# Designing a nanobody against a DUF86 domain-containing protein

The target is a DUF86 domain-containing protein from Methanospirillum.

Target sequence: MRDWILFVEDIFHACGDIESYVKDLTYESFLDDKRTRDATVHNLLIIGESVKHIPSDILDSYPDIEWRKIAGLRDIIAHSYFNIKPSILWNIIVSKIHPLKNVAESILSEQAEEA

Starting nanobody, numbered sequentially along the chain: QVQLVESGGGLVQPGGSLRLSCAASGSDISENSNGWYRQAPGKQRELVAHISYYGLALYADSVKGRFTISRDNAKNTVYLQMNSLKPEDTAVYYCNERRLSVSKDGPSSVKIYTSWGQGTQVTVSS

This is the structural model for those sequences.
């Protein structure tokens, strides 16, 4: 078993953590919750770094995910001096996190089943 | 400072069993991921088993159904139960502790923290 699968697991858990943090929030309550926004940024940075360690032939099997944009999350966040607009964070959460979590789960399941 | 101490290695006949232990100090295993790696002479170190912070276990194909990773949070100890041992399982077995972290002192950095034990020899021979 090669170590890149551990980065897929990191993505899966980071997505799950973000979903857990925001599951009962509205955008308005998210605006007022700096701790949750900071925790979301933390997990997005982990996701962005983790994608860089996954072989491109694996990523190419899931073309509906914008892998290059995900790998660039650190640069987007750093460009805002880690004061990224809450609306940008919220759009990533509501549109990108669940599909990414599902793909990570599929990759983990495929590797386990190919035993 | 994190320290990992393996024990339970030894000489065993094919078909036998061993239980490896990895006692952790300086960290809480319930907050981290842990793995067992092995290295046979002349080969690269390979991941054998991994248990995530959330309790998801992953295994190398060569050991699925024979090896089980677990942990006891009260003892801060990670285990590898090895059953139906084969000569090709002969190696030095290492436990590790792994986490990804965003460093506040280097906000451009996501860092991978890995700590290793000293290793314990497992020899499967008739």

All structures here are computer models, and their effects on binding are predicted rather than measured.

## CDR3 and CDR2 at the target's helices

Design 1 makes the replacement p.Ser108Pro in CDR3, where the serine only grazes target Arg74. It ranks higher and becomes the parent sequence. Proline packs against target Leu45, Ala78 and Phe82, and its backbone hydrogen-bonds to Arg74. The ring probably suits this nonpolar patch and may also stiffen the loop.

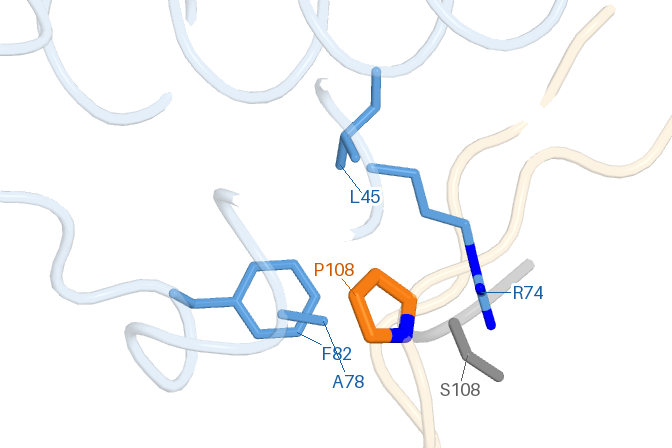
The p.Ser108Pro replacement, with the old side chain in gray, the new one in orange and target Leu45, Arg74, Ala78 and Phe82 in blue. Each close-up shows one of several predicted models, with close polar atoms joined by dashes; a bond that most other predictions lack is treated as absent in the text.

Design 2 combines p.Tyr54Thr in CDR2 with p.Leu100Arg in CDR3. The tyrosine rests on target His13 and hydrogen-bonds to Asp17, while the leucine lies against target Asp10. The pair ranks lower and is dropped. Arginine forms a salt bridge with Asp10, but threonine scarcely reaches His13 and loses the Asp17 bond, and neighboring contacts shift. The shorter side chain may be costly, though neither replacement is tested alone.

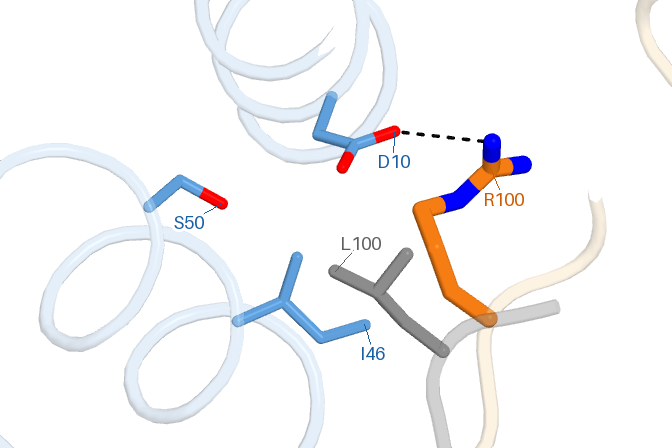
The p.Leu100Arg replacement with target Asp10, Ile46 and Ser50.

Design 3 pairs p.Leu56His in CDR2 with p.Arg98Lys in CDR3. Leu56 leans on target Glu9, and Arg98 packs against target Leu6 while forming a salt bridge with Asp10. This design ranks far lower, and the parent sequence stays. No reliable binding arrangement emerges. Lysine keeps the charge but may lack arginine's reach and geometry; the histidine could equally be responsible.

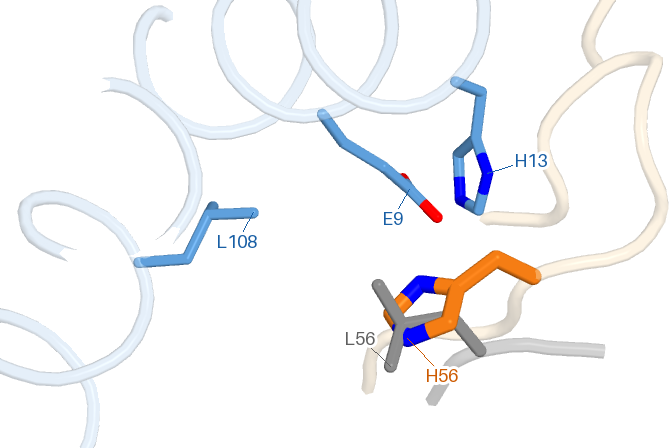
The p.Leu56His replacement with target Glu9, His13 and Leu108.

Design 4 introduces p.Val102Met at a CDR3 position nestled against target His42, Leu45 and Ile46. It ranks far lower and is discarded. The model cannot place the nanobody with confidence. Both side chains are hydrophobic, so the site may favor valine's compact, branched shape over a longer, flexible one.

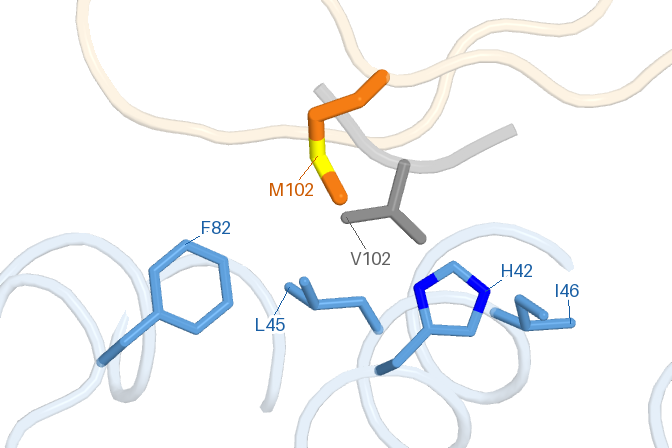
The p.Val102Met replacement with target His42, Leu45, Ile46 and Phe82.

Design 5 makes p.Lys104Tyr and p.Thr114Gln, both in CDR3. The lysine lies on target Phe82, and the threonine has no lasting contact. Ranking higher, the design passes both replacements into the parent sequence. Tyrosine packs against target Leu45 and Phe82 and hydrogen-bonds to His42, while framework Leu47 gains a backbone hydrogen bond with target Met1. Binder Gln114 finds no steady partner. An aromatic ring on a nonpolar patch is the plausible explanation, but its effect is not isolated.

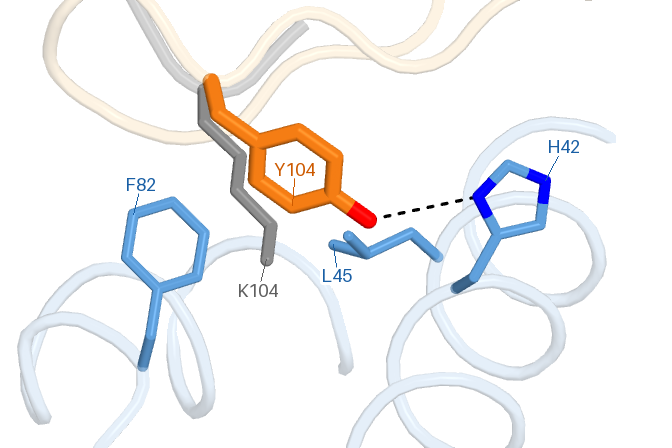
The p.Lys104Tyr replacement with target His42, Leu45 and Phe82.

## Around the target's N-terminal helix

Design 6 carries p.Arg98Phe alone, replacing the arginine that contacts target Leu6 and Asp10. The result ranks far lower and is set aside. The predicted complex is too uncertain to assign contacts. Phenylalanine cannot form a salt bridge and might leave Asp10 poorly compensated. Together with design 3, this suggests a preference for arginine itself.

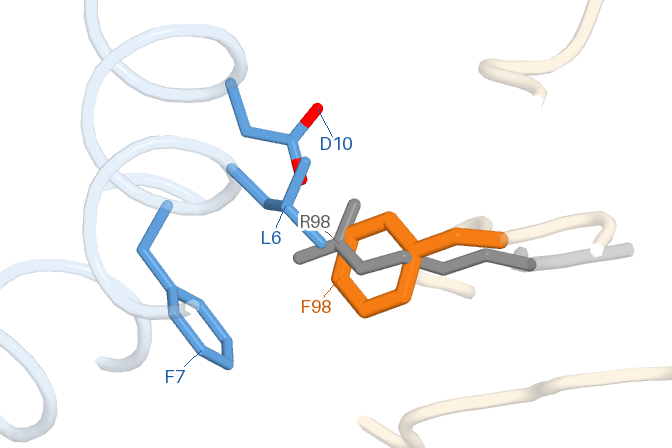
The p.Arg98Phe replacement with target Leu6, Phe7 and Asp10.

Design 7 applies p.Tyr59Phe to a CDR2 residue that brushes target Met1. Its rank is essentially unchanged, so the tyrosine stays. Phenylalanine skims target Met1 and Gln111, and binder Val102 loses its packing on target Leu45. The hydroxyl appears to matter little here.

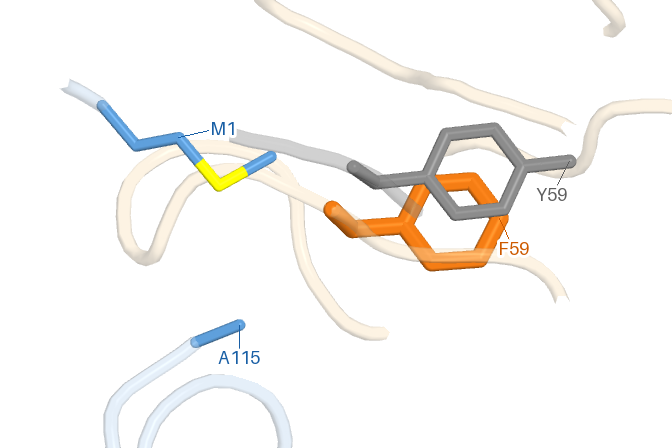
The p.Tyr59Phe replacement with target Met1 and Ala115.

In design 8, p.Tyr53Phe alters a CDR2 side chain in faint contact with target Asp17. It ranks level with the parent sequence, which is retained. Phenylalanine makes no persistent contact, and binder Val102 again parts from target Leu45. The original contact was probably too slight to be missed.

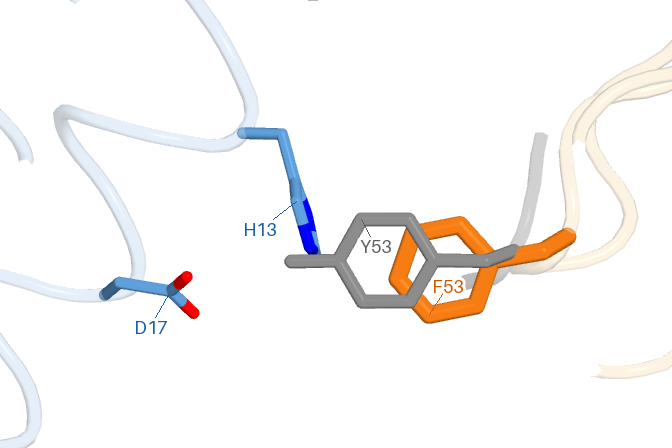
The p.Tyr53Phe replacement with target His13 and Asp17.

## CDR3 positions 106 to 109

Design 9 makes p.Pro108Arg, replacing the proline that sits on target Leu45, Ala78 and Phe82 and bonds through its backbone to Arg74. It ranks lower, so proline remains. Arginine packs against target Leu45, Ile77 and Ala78 and forms a backbone hydrogen bond with Ala78. The Phe82 and Arg74 contacts disappear, as does binder Leu58's packing on target Leu108. Proline seems to fit this patch better than either small, polar serine or long, charged arginine.

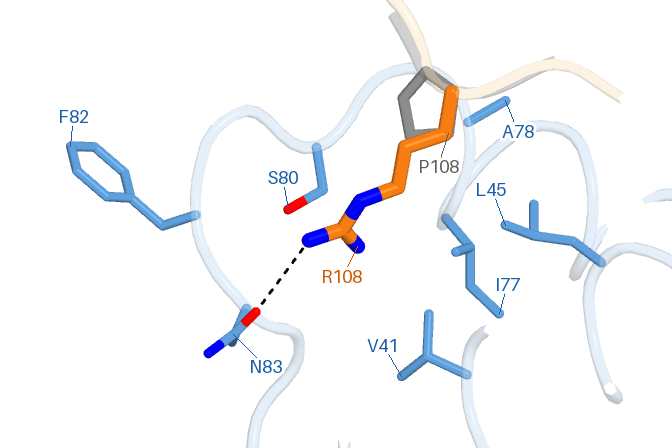
The p.Pro108Arg replacement with target residues including Leu45, Ile77, Ala78 and Phe82.

Design 10 tests p.Ser109Arg, where the serine has no consistent target partner. The ranking hardly moves, and the replacement is not kept. Arginine only grazes target Arg74, and binder Pro108 loses its hydrogen bond to that residue. A like charge probably has little to offer there.

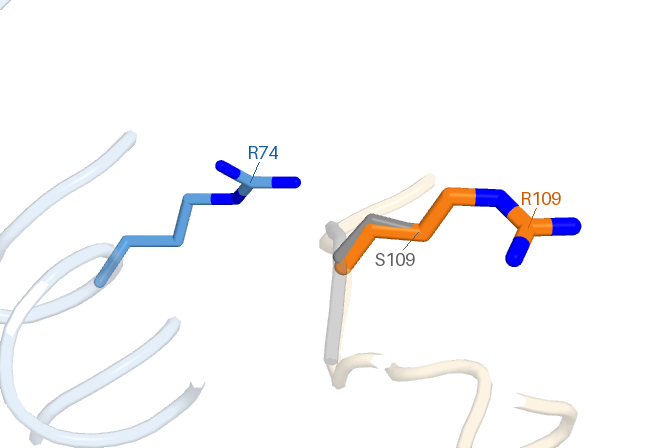
The p.Ser109Arg replacement with target Arg74.

Design 11 introduces p.Pro107Asp at a proline lightly touching target Arg74 and Ala78. It ranks about the same and goes no further. Aspartate forms a salt bridge with Arg74, while binder Val102 loses its packing on target Leu45. The new charge pair may merely repay the cost of displacing water.

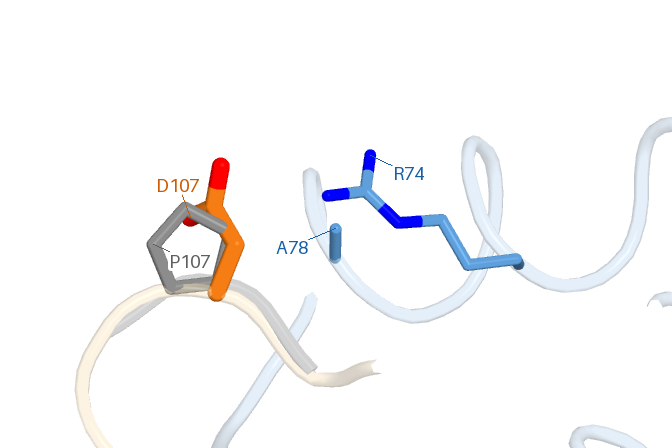
The p.Pro107Asp replacement with target Arg74 and Ala78.

Design 12 applies p.Gly106Leu to a glycine without stable target contacts. Again the rank holds steady, and the parent sequence stands. Leucine packs against target Phe82, and binder Pro108 now packs against target Arg74. These contacts do not explain the lack of change.

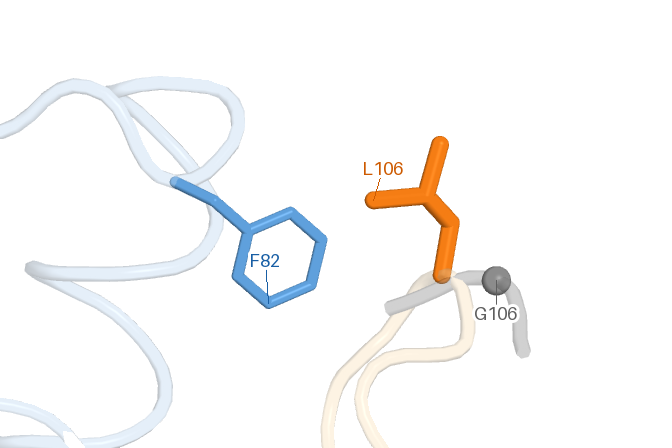
The p.Gly106Leu replacement with target Phe82.

## CDR2 position 54, CDR3 position 112 and CDR1

Design 13 makes p.Tyr54Lys, replacing the tyrosine that rests on target His13 and hydrogen-bonds to Asp17. This one ranks higher and becomes the parent sequence. Lysine preserves the His13 packing and forms a salt bridge with Asp17, while binder Tyr53 also settles against His13. Lysine likely combines the reach that threonine lacks with the charge that tyrosine lacks.

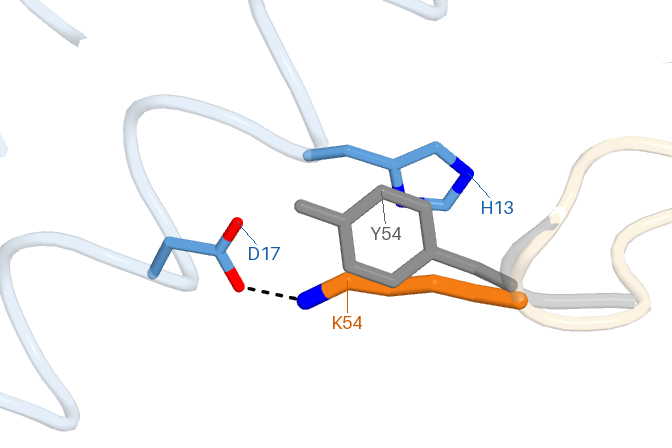
The p.Tyr54Lys replacement with target His13 and Asp17.

Design 14 tests p.Ile112Lys at a CDR3 isoleucine packed against target Phe7. The two sequences rank alike, and isoleucine is retained. Lysine makes only glancing contact with Phe7, suggesting that close packing here is dispensable.

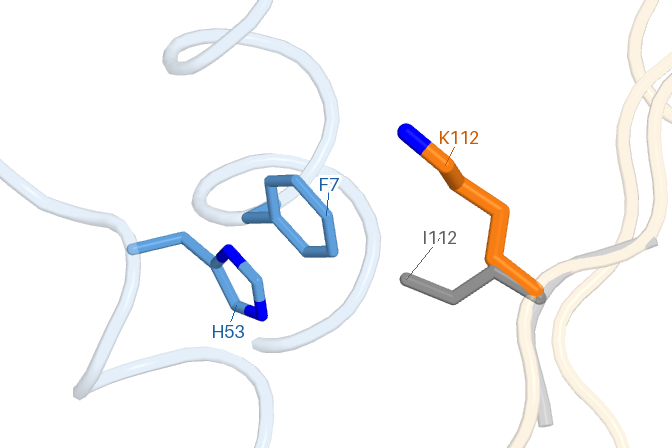
The p.Ile112Lys replacement with target Phe7 and His53.

Design 15 makes p.Ser33Gly in CDR1, where the serine has no steady contact with the target. Its rank is comparable, so serine stays. Glycine also finds no partner, as expected for a position outside the interface.

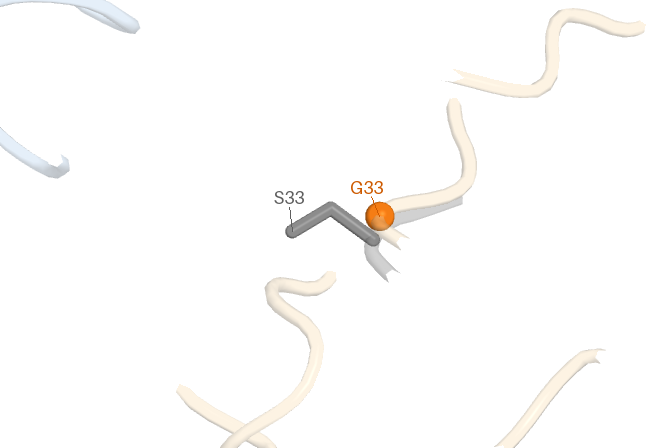
The p.Ser33Gly replacement, with no target residue close enough to draw.

Design 16 combines p.Ser30Gly, at another CDR1 serine without lasting contacts, with p.Ile112Lys, at the isoleucine on target Phe7. The ranking is much the same, and neither is adopted. Glycine stays unengaged, lysine again skims Phe7, and binder Leu100 gains packing on target Ile46. Both positions appear tolerant of these replacements.

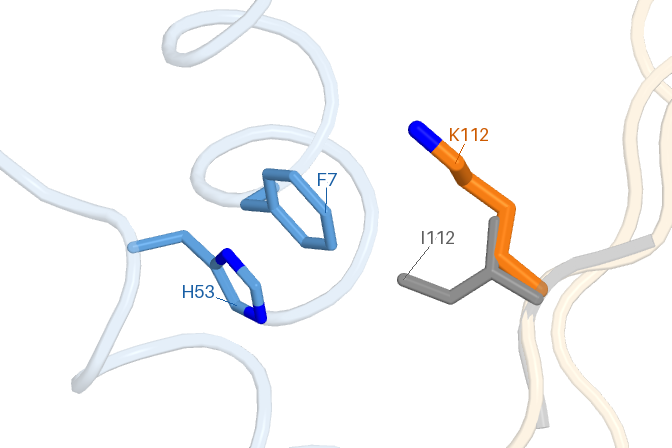
The p.Ile112Lys replacement in design 16, with target Phe7 and His53.

## What the target favors

The best sequence is design 13, carrying p.Tyr54Lys, p.Lys104Tyr, p.Ser108Pro and p.Thr114Gln. It ranks far higher than the starting nanobody, and its interface is predicted with confidence.

Final sequence: QVQLVESGGGLVQPGGSLRLSCAASGSDISENSNGWYRQAPGKQRELVAHISYKGLALYADSVKGRFTISRDNAKNTVYLQMNSLKPEDTAVYYCNERRLSVSYDGPPSVKIYQSWGQGTQVTVSS

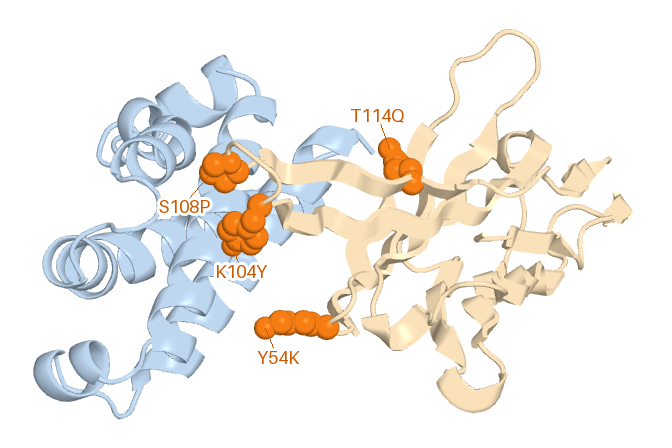
The final complex, with the target in pale blue, the binder in pale orange and side chains that differ from the start as orange spheres.

The predictions favor long, positive side chains facing the acidic residues of the target's N-terminal helix: binder Arg98 at Asp10 and Lys54 at Asp17. Binder His50, Ser52, Leu56 and Leu58 also line this helix, and framework residues meet the target's chain ends, though none of these is tested alone.

On the largely nonpolar surface of target His42, Leu45, Ile46, Ala78 and Phe82, the predictions favor closely fitted side chains: compact valine at binder position 102, proline at 108 and probably tyrosine at 104.

The replacements tried at binder positions 30, 33, 53, 59, 106, 107, 109 and 112 make little difference, even when they add a salt bridge or packing. The predictions argue against phenylalanine at 98, methionine at 102 and arginine at 108. Less certainly, they disfavor pairing Thr54 with Arg100, or His56 with Lys98, since the cost within each pair cannot be assigned.